# Side-chain swaps in a minibinder against a PqqD family protein

The site on this PqqD family protein from Bacteroidaceae spreads across helices, strands and loops, and it mixes aliphatic and aromatic side chains with charged residues and exposed backbone. A binder must cover the nonpolar surface while offering partners to the polar groups that it takes out of water.

Target sequence: MRVRNDLKLRKIGNKYVLVEVRDSHANLTDVFTLNATAACLWQRMCEGDFTDQELAEWVCERFEVNIDTALGDINRQLNEWKKYNLLVQDK

Starting binder sequence: GPPKLRYPPPPPPEPVPAAKRRALRRRHRAKFKKPIGDLSEAEWEEFDAIMYEVIFPGGEEEEEDQ

Structure prediction before any mutation:
Amino acid sequence: MRVRNDLKLRKIGNKYVLVEVRDSHANLTDVFTLNATAACLWQRMCEGDFTDQELAEWVCERFEVNIDTALGDINRQLNEWKKYNLLVQDK
Amino acid sequence: GPPKLRYPPPPPPEPVPAAKRRALRRRHRAKFKKPIGDLSEAEWEEFDAIMYEVIFPGGEEEEEDQ
């Protein structure tokens, strides 16, 4: 799995905004807000392809959370991101 | 390695309402006259201020509003 490359994450003060920046002009159809944890995950996912297990392991190395909790949260978050078409599911 | 961060669970992403997205499109078109994907970093900083104002009117003040 990987994130779309036509979305831009902006940190604005203590807020995070994810903005669609498609080539189609002035297309702000997809604008989302994220919390700091979700933004951190988005930024990791921008660095390359990922699996839910790889993300969960990465989270455990950076955050005070166990692997089972992280994996459940990651799976739930990725399902929401799929629902909002924020991920590239296959090629 | 670096010390571990506190872990607030990530909530689902929250879509910005359509009316606010329309306002952002209008402000972007009026100010920059170019596709949003072509903005320079300096222009993005200007648009960040607009997005904050439109998306979070009284956003900091929401914590003030009881």
């Amino acid at each position: 799995m990987r994130v779309r490359n036509d979305l831009k994450l902006r940190k604005i003060g203590n807020k995070y905004v994810l903005v669609e920046v498609r080539d189609s002009h002035a297309n702000l159809t997809d604008v989302f807000t994220l919390n700091a944890t979700a933004a951190c995950l988005w930024q990791r996912m921008c660095e390359g392809d990922f699996t839910d297990q790889e993300l969960a392991e990465w989270v455990c190395e950076r955050f005070e959370v166990n692997i089972d909790t992280a994996l459940g949260d990651i799976n739930r978050q990725l399902n929401e991101w799929k629902k909002y078409n924020l991920l590239v599911q296959d090629k | 390695g670096p010390p571990k961060l506190r872990y607030p669970p990530p909530p689902p992403p929250e879509p910005v309402p359509a009316a606010k997205r329309r306002a952002l499109r209008r402000r972007h078109r009026a100010k920059f006259k170019k596709p949003i994907g072509d903005l320079s970093e300096a222009e993005w900083e200007e648009f960040d201020a607009i997005m904050y104002e439109v998306i979070f009117p009284g956003g900091e003040e929401e914590e003030e509003d009881q």

The 66-residue binder lays an extended, proline-rich segment along the target, then brings two helices against the strands and an adjoining loop. All structures and outcomes here are computed, and none has been checked by experiment. Each candidate makes one swap in the incumbent, the best design so far, and is compared with it.

## 1. R to Y at position 25

Swapping R to Y at position 25 leaves predicted binding unchanged. The arginine, in the binder's first helix, rests against target L28, whereas tyrosine only grazes target N27 and L28. Binder I36 and F47 also lose touch with L28, at no evident net cost. The starting design remains the incumbent.

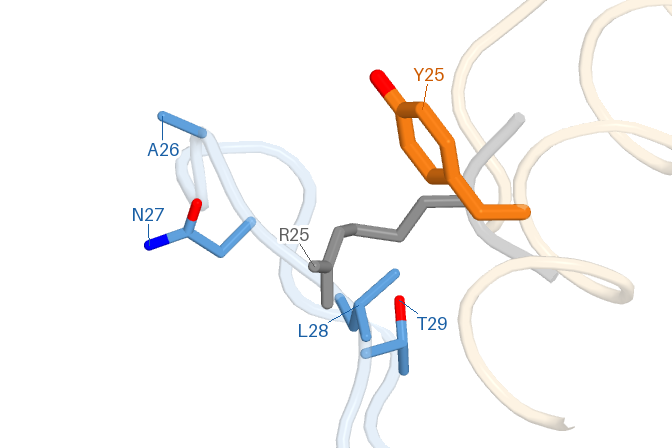
R to Y at binder position 25, with the old side chain in gray, the new one in orange and target A26, N27, L28 and T29 in blue. These views use one predicted model apiece and draw its polar contacts as dashes; a bond that most other predictions lack is treated as absent in the text.

## 2. K to M at position 4

With K to M at position 4, the candidate is an equivalent predicted binder and is set aside. Near the start of the extended segment, lysine hydrogen-bonds to the backbone of target C60 and lies along R62, F63 and E64. Methionine keeps no lasting contact, which suggests that these interactions are dispensable here.

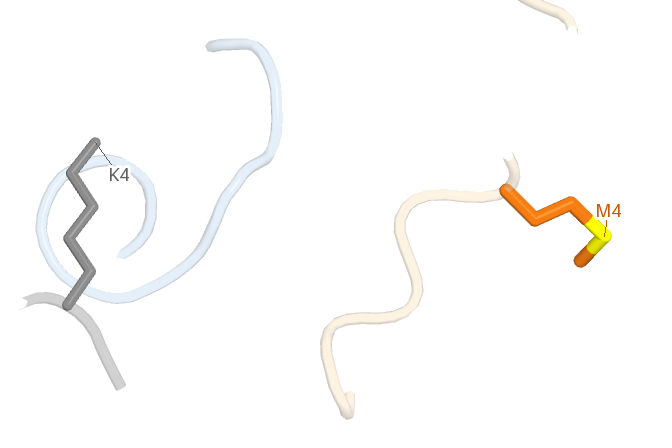
K to M at position 4, with the old binder overlaid on the new pose and no target residue near enough to draw.

## 3. P to L at position 15

Predicted binding holds level after P to L at position 15. Proline in this loop touches the target aromatics F32 and Y84, while leucine reaches only F32. The contact with Y84 appears to add little, and the swap is not kept.

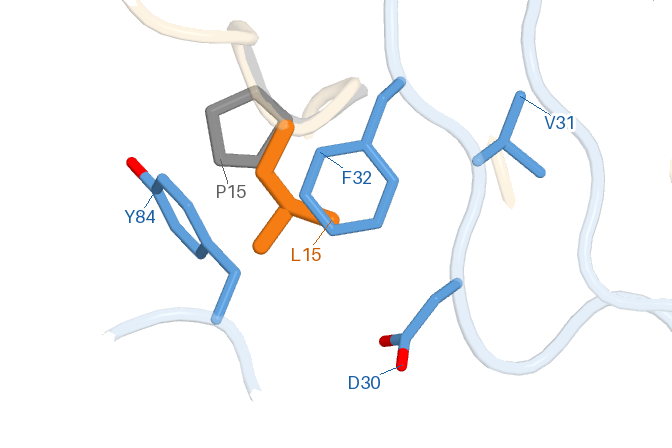
P to L at position 15, beside target D30, V31, F32 and Y84.

## 4. E to K at position 14

E to K at position 14 makes no appreciable difference to predicted binding, so the incumbent stands. Both residues hydrogen-bond to target T33 through their main chain, which probably explains why the side-chain charge can be reversed.

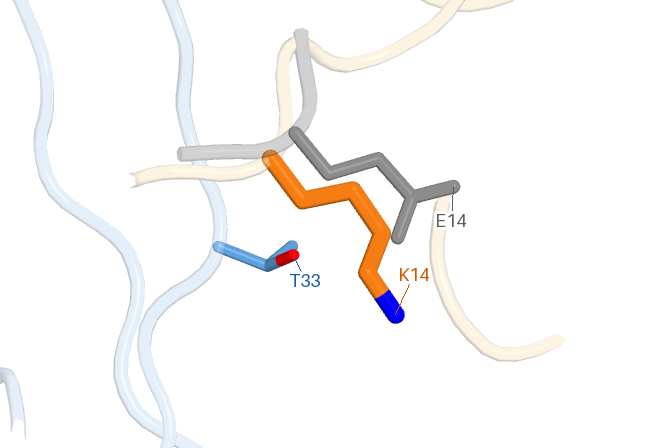
E to K at position 14, next to target T33.

## 5. P to Q at position 10

The candidate with P to Q at position 10 is neither a better nor a poorer predicted binder. Proline nestles among target T37, A38, L41 and Q77, whereas glutamine meets only D73. New contacts from binder P8 to target T37 and F63 may compensate. Proline is retained.

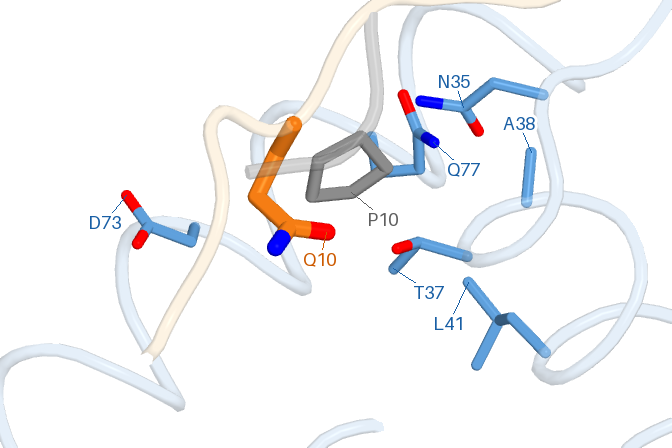
P to Q at position 10, among target N35, T37, A38, L41, D73 and Q77.

## 6. E to R at position 14

After E to R at position 14, predicted binding is unchanged and the swap is dropped. Arginine preserves the backbone pairing with target T33, although a further hydrogen bond to that residue disappears. As with lysine, the main chain seems to matter more than the charge.

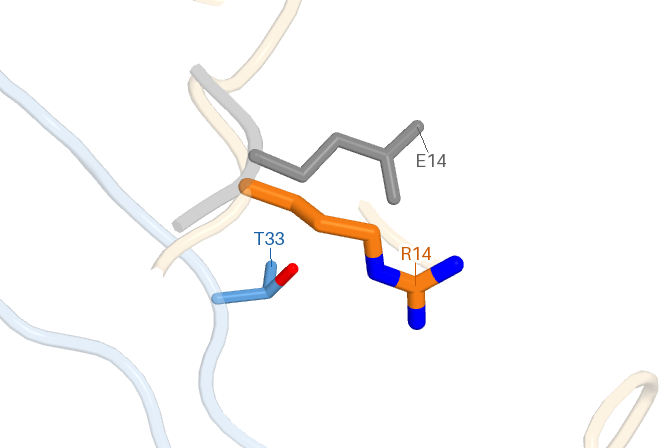
E to R at position 14, alongside target T33.

## 7. F to Y at position 56

F to Y at position 56 yields a comparable predicted binder. Just beyond the second helix, phenylalanine contacts target K15, V17 and T33. Tyrosine, with its added hydroxyl, instead lies against target I12 and hydrogen-bonds to its backbone. The trade appears even, and phenylalanine stays.

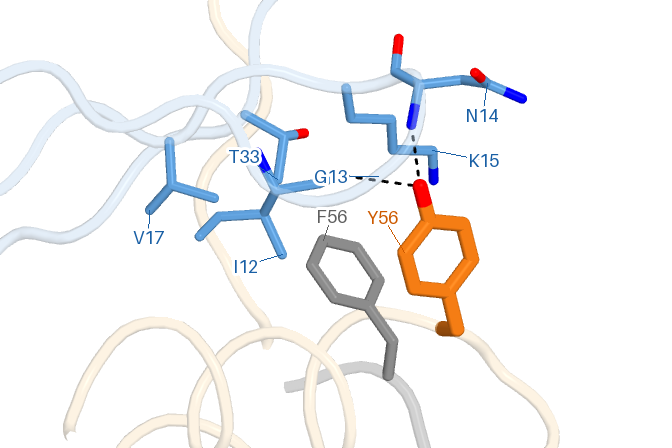
F to Y at position 56, with target I12, G13, N14, K15, V17 and T33.

## 8. L to I at position 5

Changing L to I at position 5 leaves predicted binding where it was. Either isomer pairs its backbone with target R62 and E64 and touches F63, so the branching point seems unimportant. The incumbent keeps leucine.

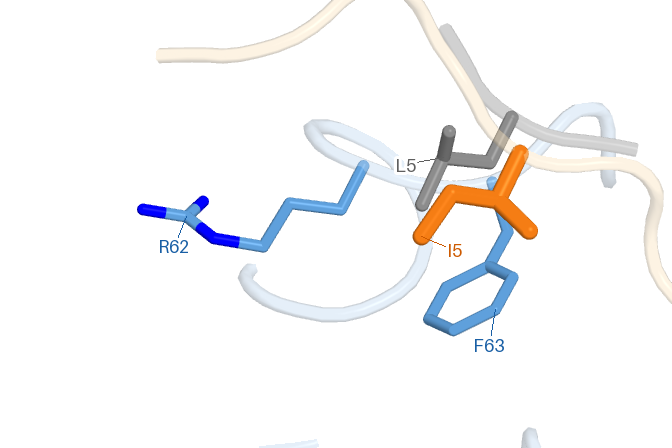
L to I at position 5, beside target R62 and F63.

## 9. Y to E at position 7

For Y to E at position 7, predicted binding is about the same. Tyrosine extends from the binder's loop to target T37, V59, F63, V65 and D73, and hydrogen-bonds to D73. Glutamate holds no persistent contact. The contacts do not explain why so large a loss is tolerated, and the swap is not adopted.

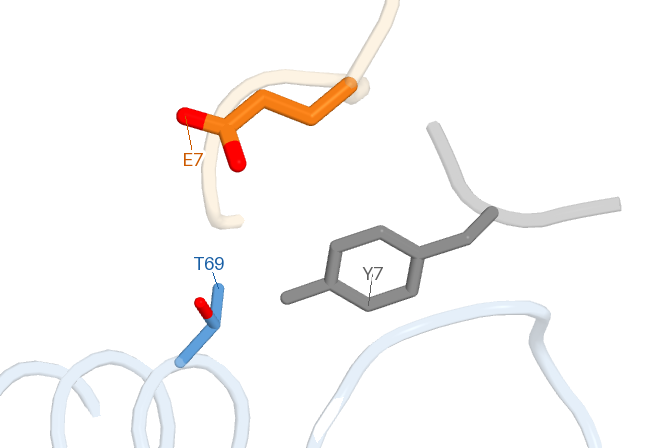
Y to E at position 7, near target T69, with the old binder overlaid on the new pose.

## 10. Y to F at position 7

Y to F at position 7 has no clear effect on predicted binding. The ring still meets target V59, F63, V65 and D73, but without the hydroxyl it cannot hydrogen-bond to D73. That bond appears optional in the starting design, which remains the incumbent.

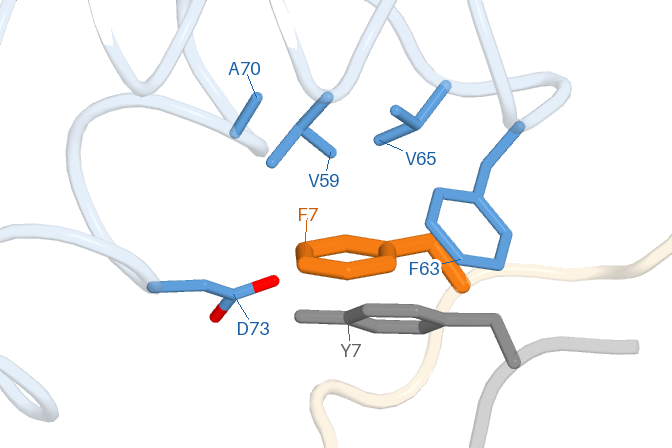
Y to F at position 7, with target V59, F63, V65, A70 and D73 and the old binder superposed on the new pose.

## 11. P to R at position 11

Swapping P to R at position 11 gives a better predicted binder. Proline touches target N35 and makes a backbone hydrogen bond to Q77. Arginine keeps these interactions and adds a hydrogen bond from its own backbone to N35. Proline lacks an amide hydrogen, so the gain may come from freeing the main chain more than from adding charge. This candidate becomes the incumbent.

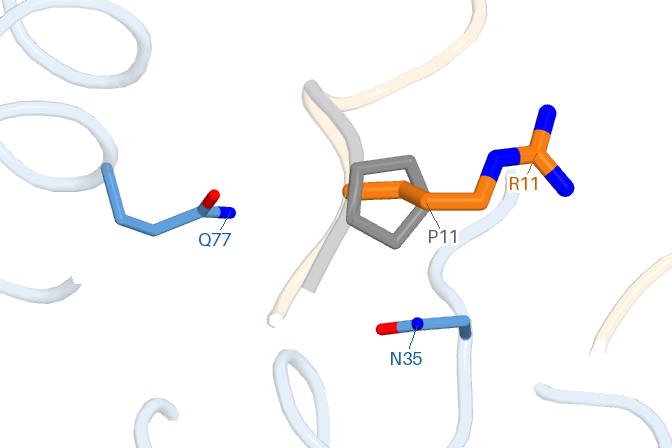
P to R at position 11, with target N35 and Q77.

## 12. Y to L at position 7

With Y to L at position 7, predicted binding is reduced, and tyrosine stays. Leucine touches target T37 and F63 but gives up V59, V65 and the hydrogen bond to D73. Poorer coverage may contribute, yet glutamate loses more without penalty in the starting design. The position may matter more once binder R11 is present.

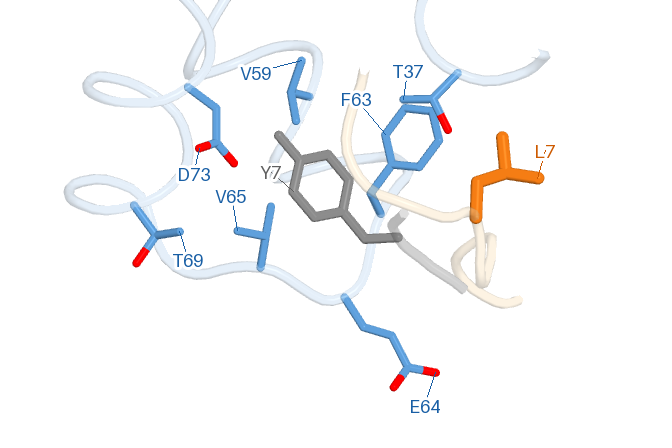
Y to L at position 7, facing target residues that include T37, V59, F63, V65 and D73.

## 13. Y to K at position 7

Y to K at position 7 produces a poorer predicted binder and is discarded. Of the tyrosine's partners, lysine retains only target F63, and it forms no salt bridge with D73. As with leucine, the result suggests that this incumbent benefits from the broad ring.

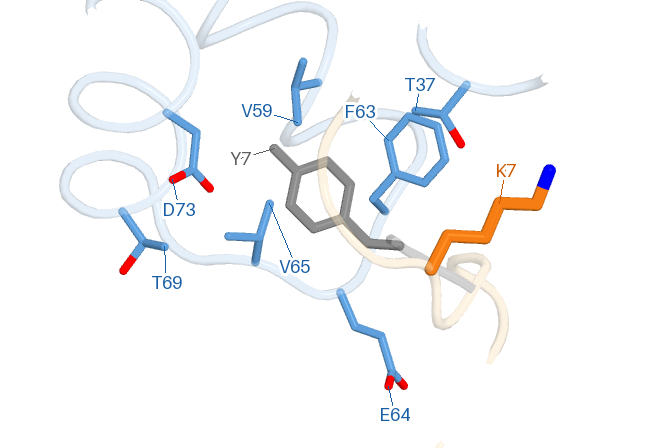
Y to K at position 7, with target residues including T37, V59, F63, V65 and D73.

## 14. R to N at position 25

After R to N at position 25, predicted binding is reduced. In this incumbent arginine only brushes target N27 and L28, while asparagine sits against both and hydrogen-bonds to the L28 backbone. However, binder R21 loses its hydrogen bond to target T29 and its contact with V31, and binder M51 parts from target V19. These losses may outweigh the closer local fit. Arginine is retained.

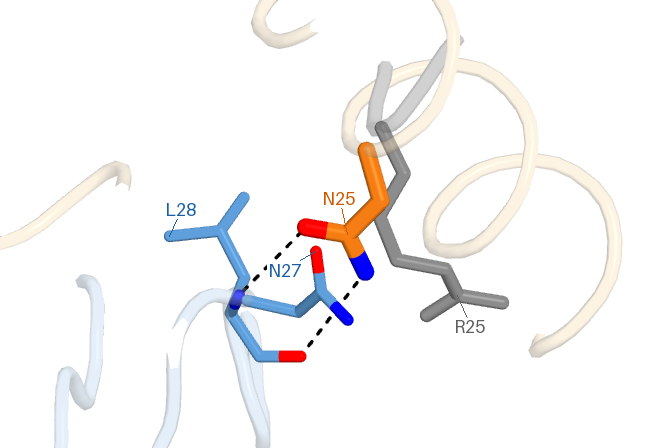
R to N at position 25, beside target N27 and L28.

## 15. P to R at position 8

Predicted binding is improved by P to R at position 8. Both residues make a backbone hydrogen bond to target T37, and the only other change is that binder Y7 no longer touches T37. The contacts therefore do not account for the gain. The swap is carried forward, giving an incumbent with both R8 and R11.

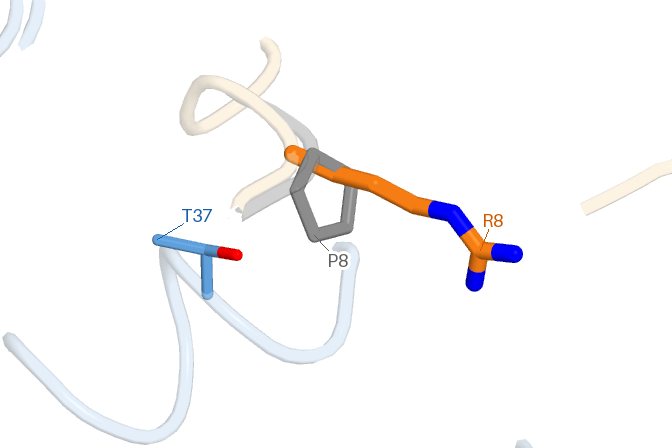
P to R at position 8, next to target T37.

## 16. E to A at position 60

E to A at position 60 leaves predicted binding unaltered and is not kept. Neither residue engages the target consistently from the binder's acidic tail, so removing this charge probably has little bearing on the interface.

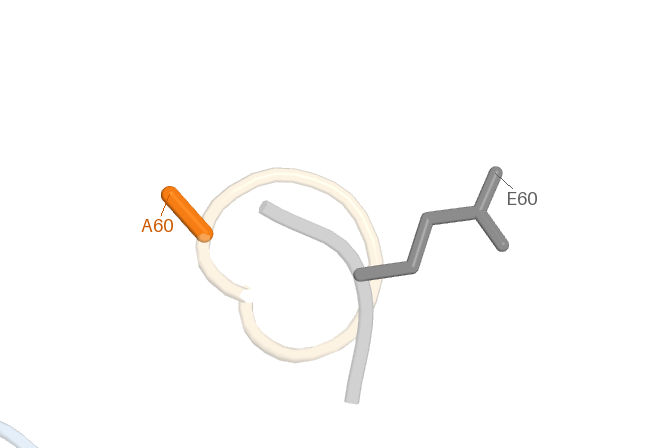
E to A at position 60, with the old binder laid over the new pose and no target residue within drawing range.

## 17. Y to F at position 52

The candidate carrying Y to F at position 52 matches the incumbent in predicted binding and does not replace it. From the second helix, either ring lies against target I12 and K15, and the hydroxyl seems to contribute little.

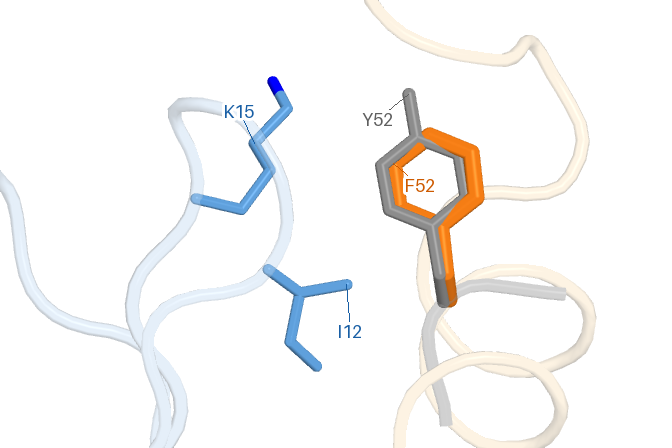
Y to F at position 52, alongside target I12 and K15.

## 18. L to W at position 24

L to W at position 24 makes a much poorer predicted binder. Leucine in the first helix contacts target L28, whereas tryptophan meets T29 and V31. Binder R21 exchanges its hydrogen bond to target T29 for a salt bridge with D30, and binder I36 loses target L28. The bulky indole probably forces the helix to seat differently, and the swap is rejected.

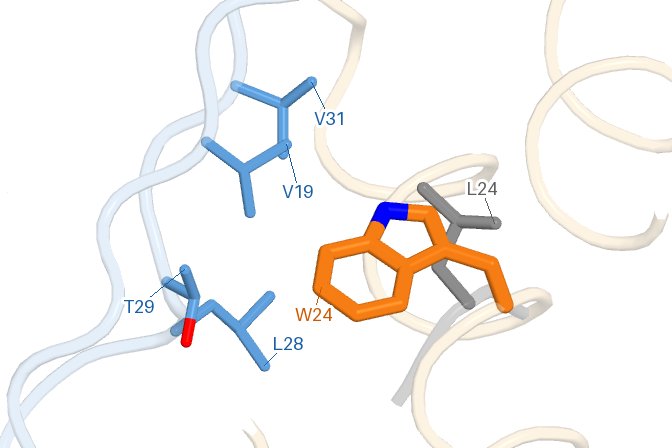
L to W at position 24, among target V19, L28, T29 and V31.

## 19. M to F at position 51

With M to F at position 51, predicted binding is greatly reduced. Methionine in the second helix lies across target R10, I12 and V19. Phenylalanine keeps I12 and V19 but trades R10 for V17. Binder D48 also loses its packing against target R10, as does binder Y52 against target K15. A rigid ring may fit these strands less well than a flexible thioether, and methionine stays.

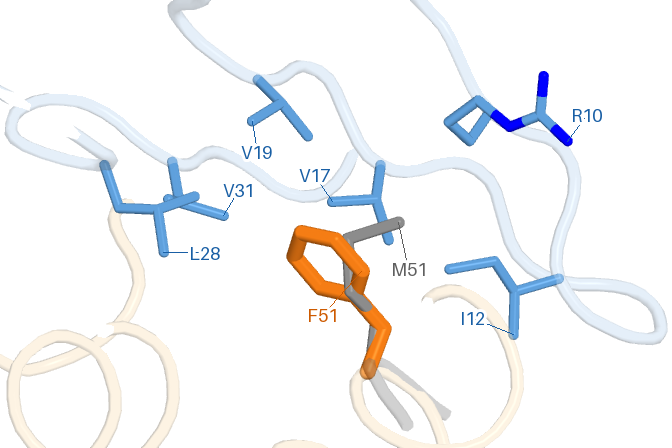
M to F at position 51, with target R10, I12, V17, V19, L28 and V31.

## The final design and what the target favors

The best design combines P to R at position 8 with P to R at position 11, and it is a far better predicted binder than the starting design.

Final binder sequence: GPPKLRYRPPRPPEPVPAAKRRALRRRHRAKFKKPIGDLSEAEWEEFDAIMYEVIFPGGEEEEEDQ

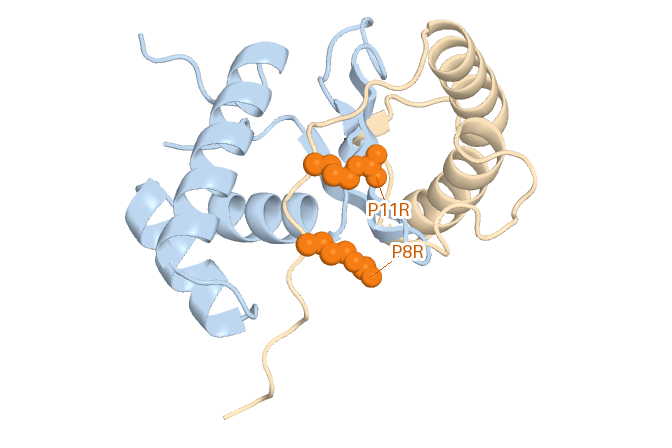
The final complex, with the target in pale blue, the binder in pale orange and the side chains that differ from the start as orange spheres.

The predictions favor an extended segment held largely through its main chain. Binder L5, E14 and V16 pair with the target backbone, while the backbones of binder R8, P9 and R11 hydrogen-bond to target T37, N35 and Q77. Arginine is preferred to proline at positions 8 and 11, although neither shows a salt bridge and a need for positive charge is unproven. Binder P13 supplies nonpolar contact with target F32, W81, Y84 and L86. At position 7, tyrosine covers target V59, F63 and V65 and is the safest choice: the starting design tolerates glutamate or phenylalanine, but leucine and lysine reduce predicted binding once binder R11 is in place.

In the modelled helices, binder W44, F47, M51, Y52 and I55 cover the target's strands and L28, and binder E41 and D48 form salt bridges with target R10. Of these, only positions 51 and 52 are tested. The predictions favor flexible methionine at 51, either tyrosine or phenylalanine at 52, moderately sized leucine at 24, and arginine or tyrosine over asparagine at 25. Binder positions 4, 5, 10, 14, 15, 56 and 60 accept the swaps tried without predicted gain. What the predictions disfavor most is aromatic bulk at positions 24 and 51, where the binder's helices already rest against the target.